The target is a bacterial enoyl reductase (ER) domain-containing protein.

Target sequence: MKAAVYEDIERIVVKDIPKPSCPKDGILVRVEACGICGGDIRNYFQGLKDGIKNQVMGHEIGGIVEEAADGVRFKAGDRVATAPDISCGECYYCKRGLVNLCLNHRMLGTHVQGGFAQYIALPGYVLKRGFVEKVPDRLTYIQAAFAEKVAGVYACQERCKVSLGDTVVIIGDGPVGCLHSEIAKARGAKRVIVLGMDRISFVGRFPADEVLDNRDSEGAVKRVLELTEGIGADVVICALPVTSVQLQALRMVRKRGTVVIYGGAPKDDRRMTSLDSNLIHYNEITVIGSFSYPFCGLQDALSQIEQGNVSVEKYVTKEIPLEQLTQGMMEMRDGRALNIIVRPWLGRE

Starting minibinder sequence: MDPFDYRTVDGLIARIEDEIAALDAKAAHQGASPELRAYRARVQQILDELRAAHARGEADPEVLERFYQRFSEQRRAYFESQGYVLGYY

Computed backbone of the complex, before any changes:
Amino acid sequence: MKAAVYEDIERIVVKDIPKPSCPKDGILVRVEACGICGGDIRNYFQGLKDGIKNQVMGHEIGGIVEEAADGVRFKAGDRVATAPDISCGECYYCKRGLVNLCLNHRMLGTHVQGGFAQYIALPGYVLKRGFVEKVPDRLTYIQAAFAEKVAGVYACQERCKVSLGDTVVIIGDGPVGCLHSEIAKARGAKRVIVLGMDRISFVGRFPADEVLDNRDSEGAVKRVLELTEGIGADVVICALPVTSVQLQALRMVRKRGTVVIYGGAPKDDRRMTSLDSNLIHYNEITVIGSFSYPFCGLQDALSQIEQGNVSVEKYVTKEIPLEQLTQGMMEMRDGRALNIIVRPWLGRE
Amino acid sequence: MDPFDYRTVDGLIARIEDEIAALDAKAAHQGASPELRAYRARVQQILDELRAAHARGEADPEVLERFYQRFSEQRRAYFESQGYVLGYY
């Protein structure tokens, strides 16, 4: 089969590799769509976790079951969505239902061969402890692939309790930032303010009430305070991998408001930030992290898309063959694309 | 849809002009650091060269792509020096 193999840092090669057999306790999936994630771009430049090499990346998958083992909950012809996280079921966090915090966490596209290929094999432990959901009949493979992004954003806003009447500031103009604007509005936010810099032009497709240019970060802070009569926002979501915006967020959030750290920072010293402890202390500000989603997250995400709360088509700049994966990642990095979907069968039917 | 069509000369000019306007707005609020002044000068040079190529009728898609890559590289270098990582989310 054709696959885009991550061989080492800054080296992805599209080549023929052995087609996997159906696992004796699992399923073999024909991959119809696999989304590009900011994490794939980071891993391309900084390497996979644990120094893993010679791996197929891709964890935002929509596909169809080609073969299923006897006794599994899927059959040939079932359409499926997948997400990367695989929990052990045995650790302190798994026993408390916090599967996203598993101490023995594994991932599709890192520890297990991922979706930038024509096929993916999902063994029984992935069917049990991972994220594999049947896709509703009216959803497309691209909508199924996008559900992983929705799961993260939806779980984040459940955790930080974006509520009816809130003012929400979203720092980030990428697909995650735009998705935060859609979900915040669906939750009844009174005002959604998006701060952007590299893809600000895409934000106009989404239900943001204000779009501010964060290339002037001091001007953006002043404007948020003007728009909120000096009070600040109820919630500020840091929806990008930039730690300097976390200090900026403290200057825009109201007293007793919440700042959310959503974007994972680079693996080097750029992950470090200085916070104004007096702002946090005297204003009783909550600063929280949000990581991944609970076990229901992918199913809930598919439901949000099916209900029309997320317009997936507005995110997709283009669909590309496997051979264009590296170019597609660079276009997303350079602000030319909001999201790009890999179609492993494009030009091979 | 992107309101700046980087595949047209007018769209690419508009995008680079928008960047310069944003840098000037930042300078007005915070003052211009040496890094900001140097970056603005490099972006202005790219704009001037692109306008000259357009005036000569030399702005075919391949030439436009090279101008966009030069702009993108300068922009990434500047914002990374300011602690930003562009395009990951």

All the structures described here, and every gain, loss or tie, are computational estimates rather than measurements.

Would swapping the starting design for the E19V variant improve the binder? No, the prediction is a setback. In the binder's first helix, E19 forms a salt bridge with target R215. Valine is short and uncharged, so it cannot make that pairing, which may explain the loss. The variant has no reliably modelled pose, and the starting design remains the current lead.

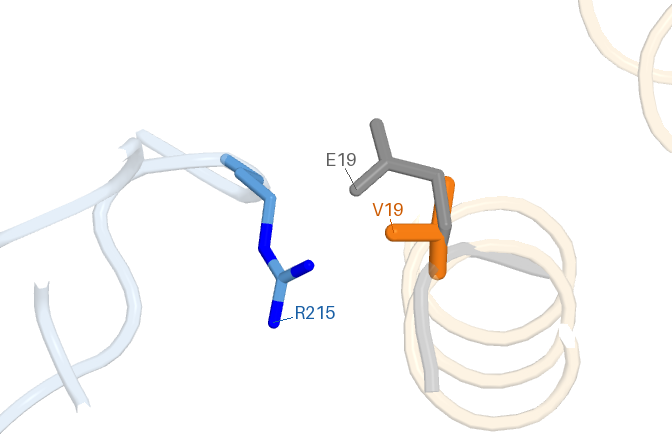
E19V is overlaid on the earlier pose beside target R215, with the old side chain gray, the new one orange and the target blue. Only one of the repeated predictions is pictured each time, with dashes for its possible hydrogen bonds; only those that persist from model to model count as bonds in the text.

Does the variant with D18S and Y68K outperform the current lead? No, it is predicted to underperform. Binder D18 also forms a salt bridge with target R215, while Y68, in the third helix, hydrogen-bonds to the backbone of target D334 and rests against R336. Lysine might be repelled by that arginine, but the new pose is uncertain and either edit could be responsible.

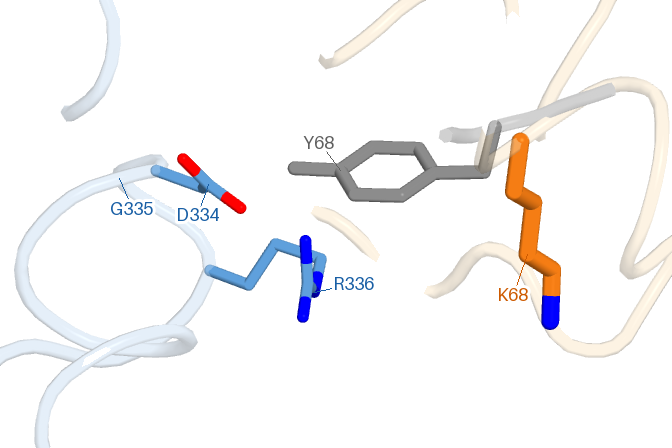
Y68K is shown with target D334, G335 and R336.

How does the variant with D18M and R76E compare in affinity? It is predicted to fall short. Methionine removes the charge that pairs binder D18 with target R215. Binder R76, in the third helix, lies against the like-charged target R333 and forms a salt bridge with D334. Glutamate could suit the first neighbour while repelling the second, though there is no dependable pose to confirm this.

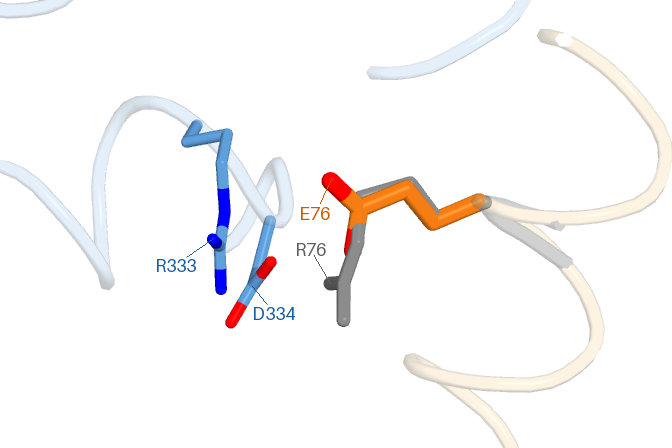
R76E is overlaid on the earlier pose beside target R333 and D334.

Would you expect M1D to destabilise the complex? No, predicted stability stays about the same. The binder's first residue hydrogen-bonds through its backbone to target R205, whereas aspartate there makes no lasting contact. That terminal bond seems to contribute little, and the edit is not kept.

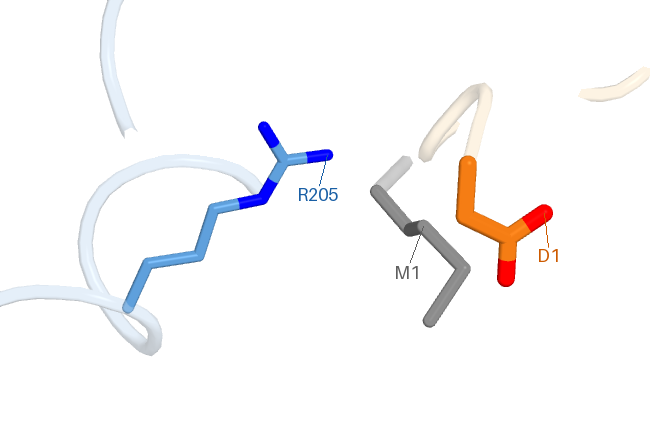
M1D is shown with target R205.

What would you expect from applying A25S and Y84G? Expect weaker binding. Binder A25, in the first helix, only grazes target D216, but Y84, in the binder's final loop, nestles against target M197 and V242. Glycine removes the ring covering those hydrophobic residues. That is a plausible cost, although the edits are not separated and the variant cannot be placed with confidence.

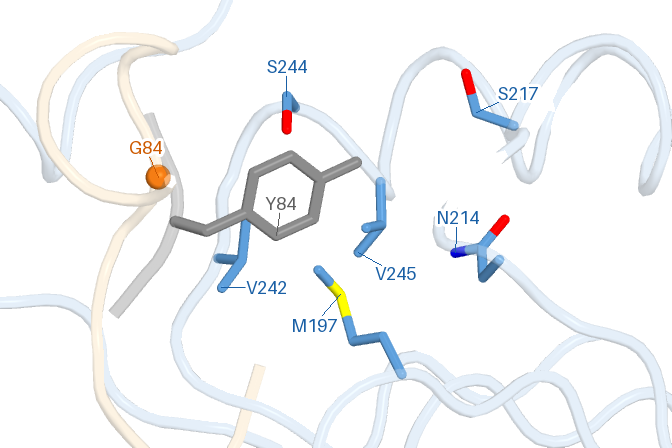
Y84G is overlaid on the earlier pose near target M197, V242 and their neighbours.

What do D18S and Q30S together do to affinity? They are predicted to reduce it. In the current lead, binder D18 pairs with target R215, and Q30, farther along the same helix, leans on target E218. The serines give up charge at one site and reach at the other. With the pose unresolved, it is unclear which matters.

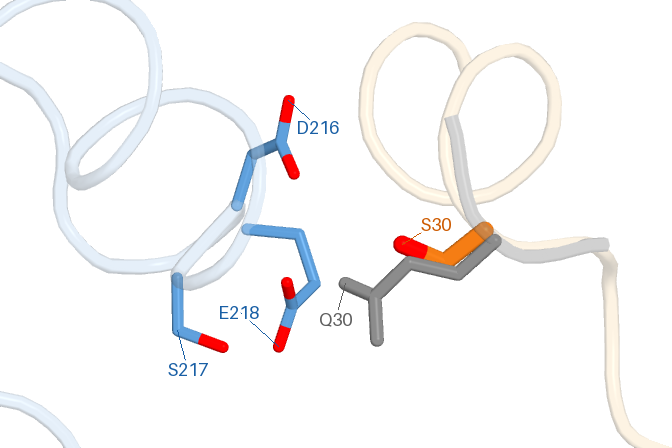
Q30S is shown with target D216, S217 and E218.

Would switching to the variant with D18P and E65T be an improvement? No, it is a computed step back. Both original binder residues form salt bridges, D18 with target R215 and E65, in the third helix, with target R336. Neither replacement is charged, and proline can also distort a helix. These remain possible causes, since no trustworthy pose emerges.

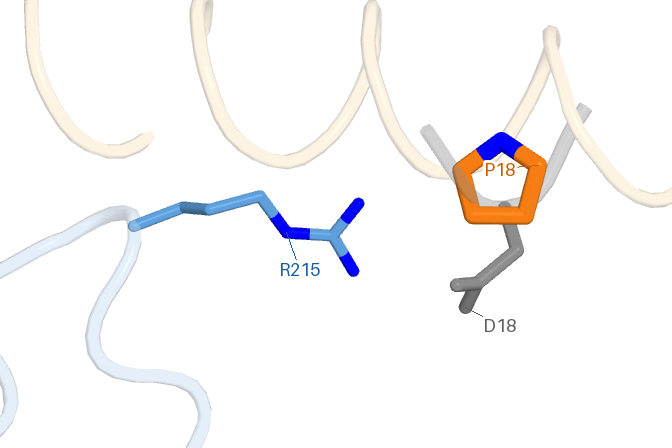
D18P is shown with target R215.

Is it fair to say that the F79W variant outperforms the current lead? Yes, it is predicted to bind better. Binder F79, in the third helix, sits against target M197. Tryptophan keeps that contact and also reaches target R215, probably because its larger ring system can span both the methionine and the arginine. Elsewhere, binder P3 gains contact with target F202, and binder S72 loses a hydrogen bond to target D334. F79W is carried forward.

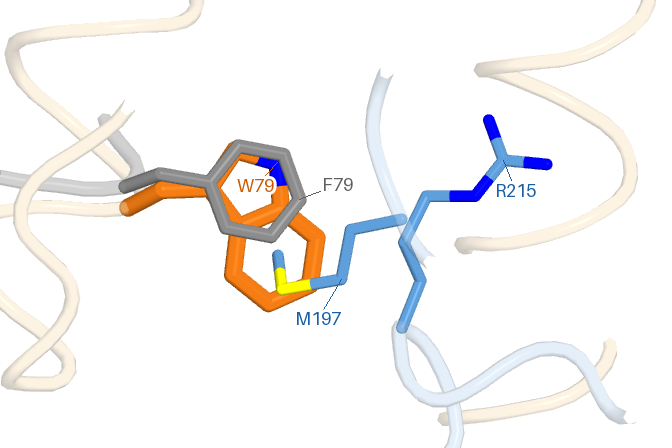
F79W is shown with target M197 and R215.

How does adding H29R and Q30K compare with this new lead? Predicted affinity falls far short. Binder H29, in the first helix, hydrogen-bonds to target D216 and fits against it and G219, while binder Q30 touches target E218. Positive charges might look attractive beside these acids, yet the variant finds no convincing pose. Fit may matter more than charge here.

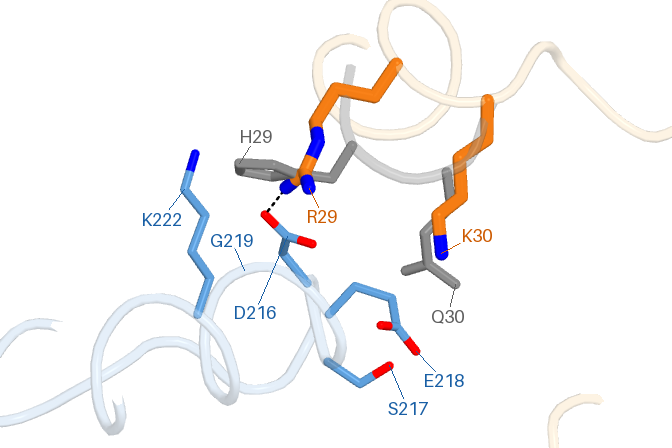
H29R and Q30K are shown with target D216, S217, E218, G219 and K222.

Would you expect D2K with D18S to destabilise the complex? No, the complex is predicted to be stabilised. In the current lead, binder D2 forms a salt bridge with target R205, whereas K2 merely brushes target S201. Binder S18 replaces the salt bridge to target R215 with a hydrogen bond. Meanwhile, binder M1 and F4 settle against target S201, and binder R15 gains a salt bridge with target D198.

These gains may outweigh the lost pairings. D18S also appears in two losing variants, so its companion edit or the surrounding design seems to matter. Both edits join the current lead.

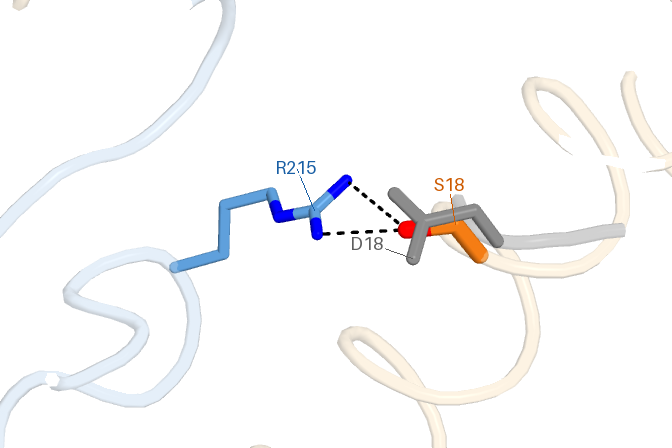
D18S is shown with target R215.

What would you expect if Y68F and S72A were applied next? Expect stronger binding. Each edit removes a hydroxyl from the binder's third helix. F68 loses the hydrogen bond to the backbone of target D334 but still lies against D334 and R336. Binder S72, whose hydrogen bond to D334 is present again in the current lead, becomes an alanine that scarcely reaches it.

The bridge from binder R15 to target D198 also disappears, along with some packing by the final loop, so the contacts do not explain the gain. Alanine's preference for helices may contribute. Both edits are kept.

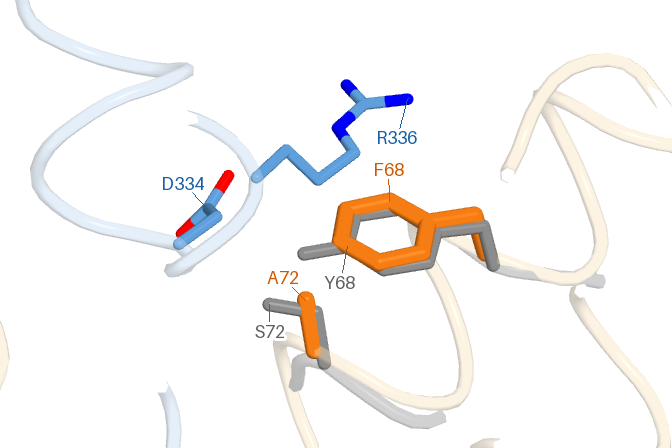
Y68F and S72A are shown with target D334 and R336.

What does E19L do to affinity? It sharply reduces the predicted affinity. Leucine still touches target R215 but cannot form the salt bridge, and a restored pairing of binder R15 with target D198 does not compensate. Together with E19V, this suggests that a hydrophobic side chain is a poor substitute for the charge here.

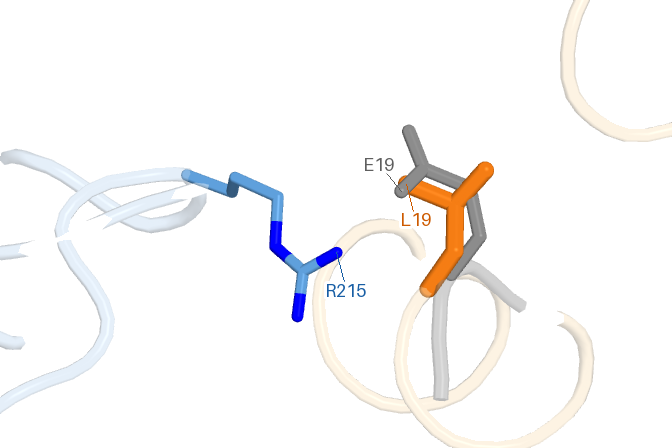
E19L is shown with target R215.

Would trading the current lead for the variant with E19D and A25H help? No, the prediction is a large setback. Binder D19 keeps the salt bridge to target R215, and H25 adds a hydrogen bond to target D216. However, binder K26 and H29 both lose their hold on D216. The histidine may displace its neighbours, or the shorter acid may pull the helix out of position.

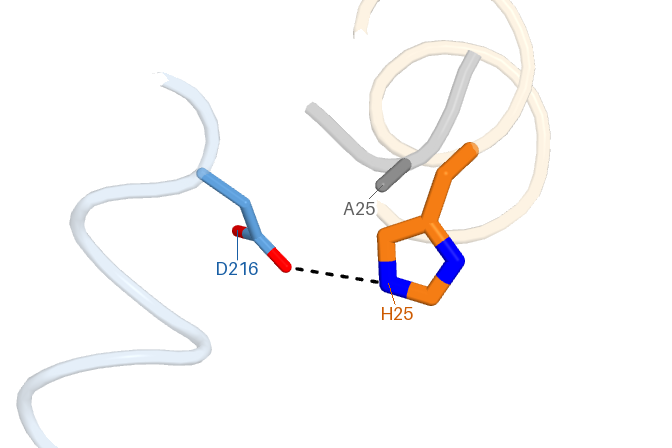
A25H is shown with target D216.

Does the variant with S18D and H29Y beat the current lead? No, its modelled binding is weaker. Binder D18 restores the salt bridge with target R215. Binder Y29 keeps histidine's contacts with target D216, G219 and K222 and adds E218, but loses the hydrogen bond to D216, from which binder A25 also slips away. A looser grip on D216 may be the cost, though neither edit is tested alone.

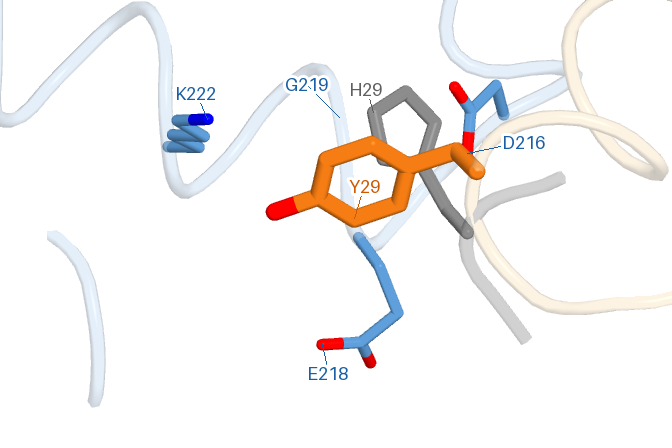
H29Y is shown with target D216, E218, G219 and K222.

How does the F4M variant measure up? It falls short in predicted affinity. F4, in the binder's opening loop, rests on target S201, which methionine hardly touches. A flat, rigid ring may hold this contact better than a flexible chain.

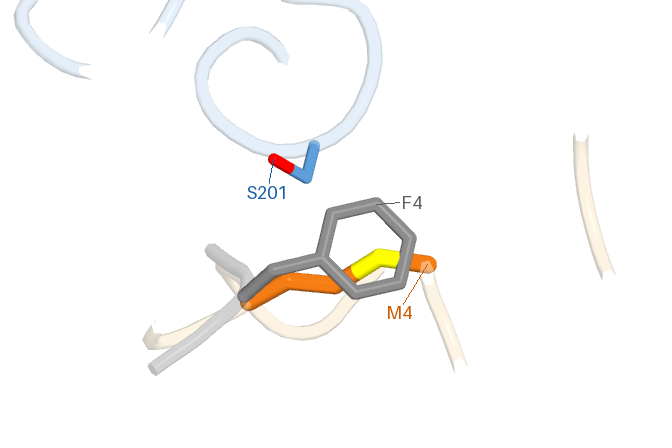
F4M is shown with target S201.

Would M1G destabilise the complex? No, computed stability is about level. Binder M1 lies against target S201, while glycine only skims S201 and G204. As with M1D, the first side chain seems dispensable, and the current lead is unchanged.

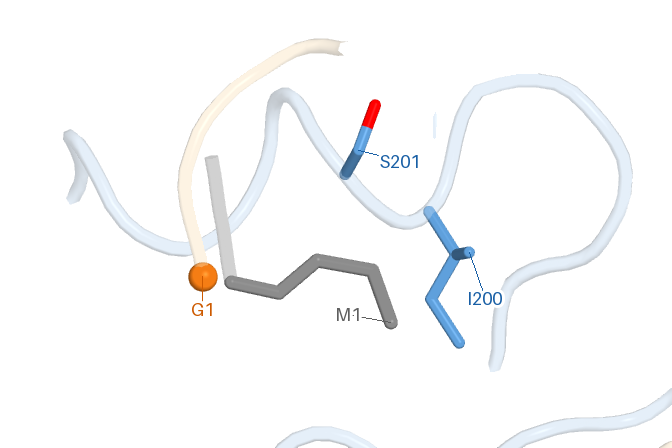
M1G is shown with target I200 and S201.

What would you expect from Q69R with Y84E? Expect much weaker binding. Binder Q69, in the third helix, lightly touches target D334 and R336, and arginine makes no persistent contact. Binder E84 still meets target M197 but loses V242. Binder V85 picks up V242, while binder R76 stops packing against target R333. A charge on this hydrophobic patch is a plausible penalty, and both variants that remove the Y84 ring fare worse, although each carries a second edit.

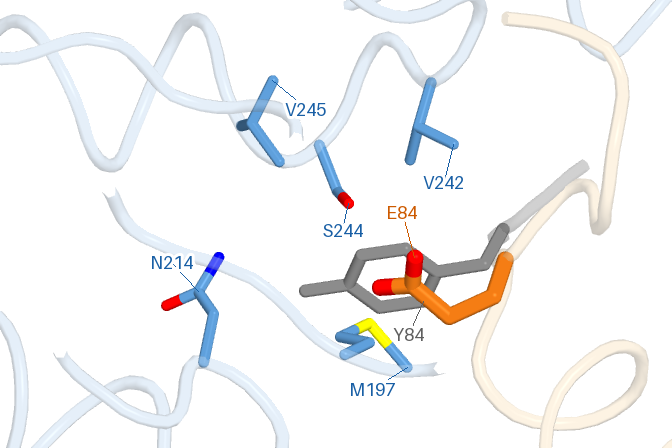
Y84E is shown with target M197, N214, V242, S244 and V245.

The best design overall carries D2K, D18S, Y68F, S72A and F79W, and is predicted to bind far better than the start, with a confidently modelled interface.

Final sequence: MKPFDYRTVDGLIARIESEIAALDAKAAHQGASPELRAYRARVQQILDELRAAHARGEADPEVLERFFQRFAEQRRAYWESQGYVLGYY

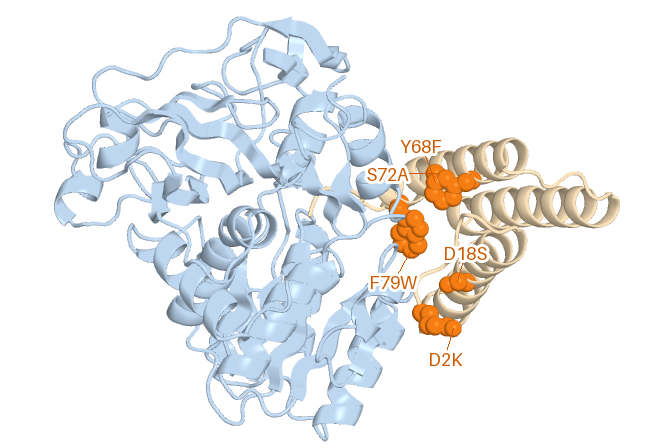
The final complex is shown with the target pale blue, the binder pale orange and the side chains that differ from the start as orange spheres.

The predictions favor a binder that surrounds target R215, with glutamate at position 19 for the salt bridge and tryptophan at 79 spanning R215 and M197. Serine suffices at 18 in the final setting. They also favor phenylalanine at 4 against target S201, while position 1 tolerates change.

Paired edits give less certain support to histidine at 29 and a small residue at 25 beside target D216, glutamine at 30 by target E218, and tyrosine at 84 over target M197 and V242. Near target D334 and R336, phenylalanine at 68 with alanine at 72 is preferred to the hydroxyl-bearing pair. The predictions argue against hydrophobic residues at 19, long positive side chains at 29 and 30 together, and removing the ring at 84 or 4.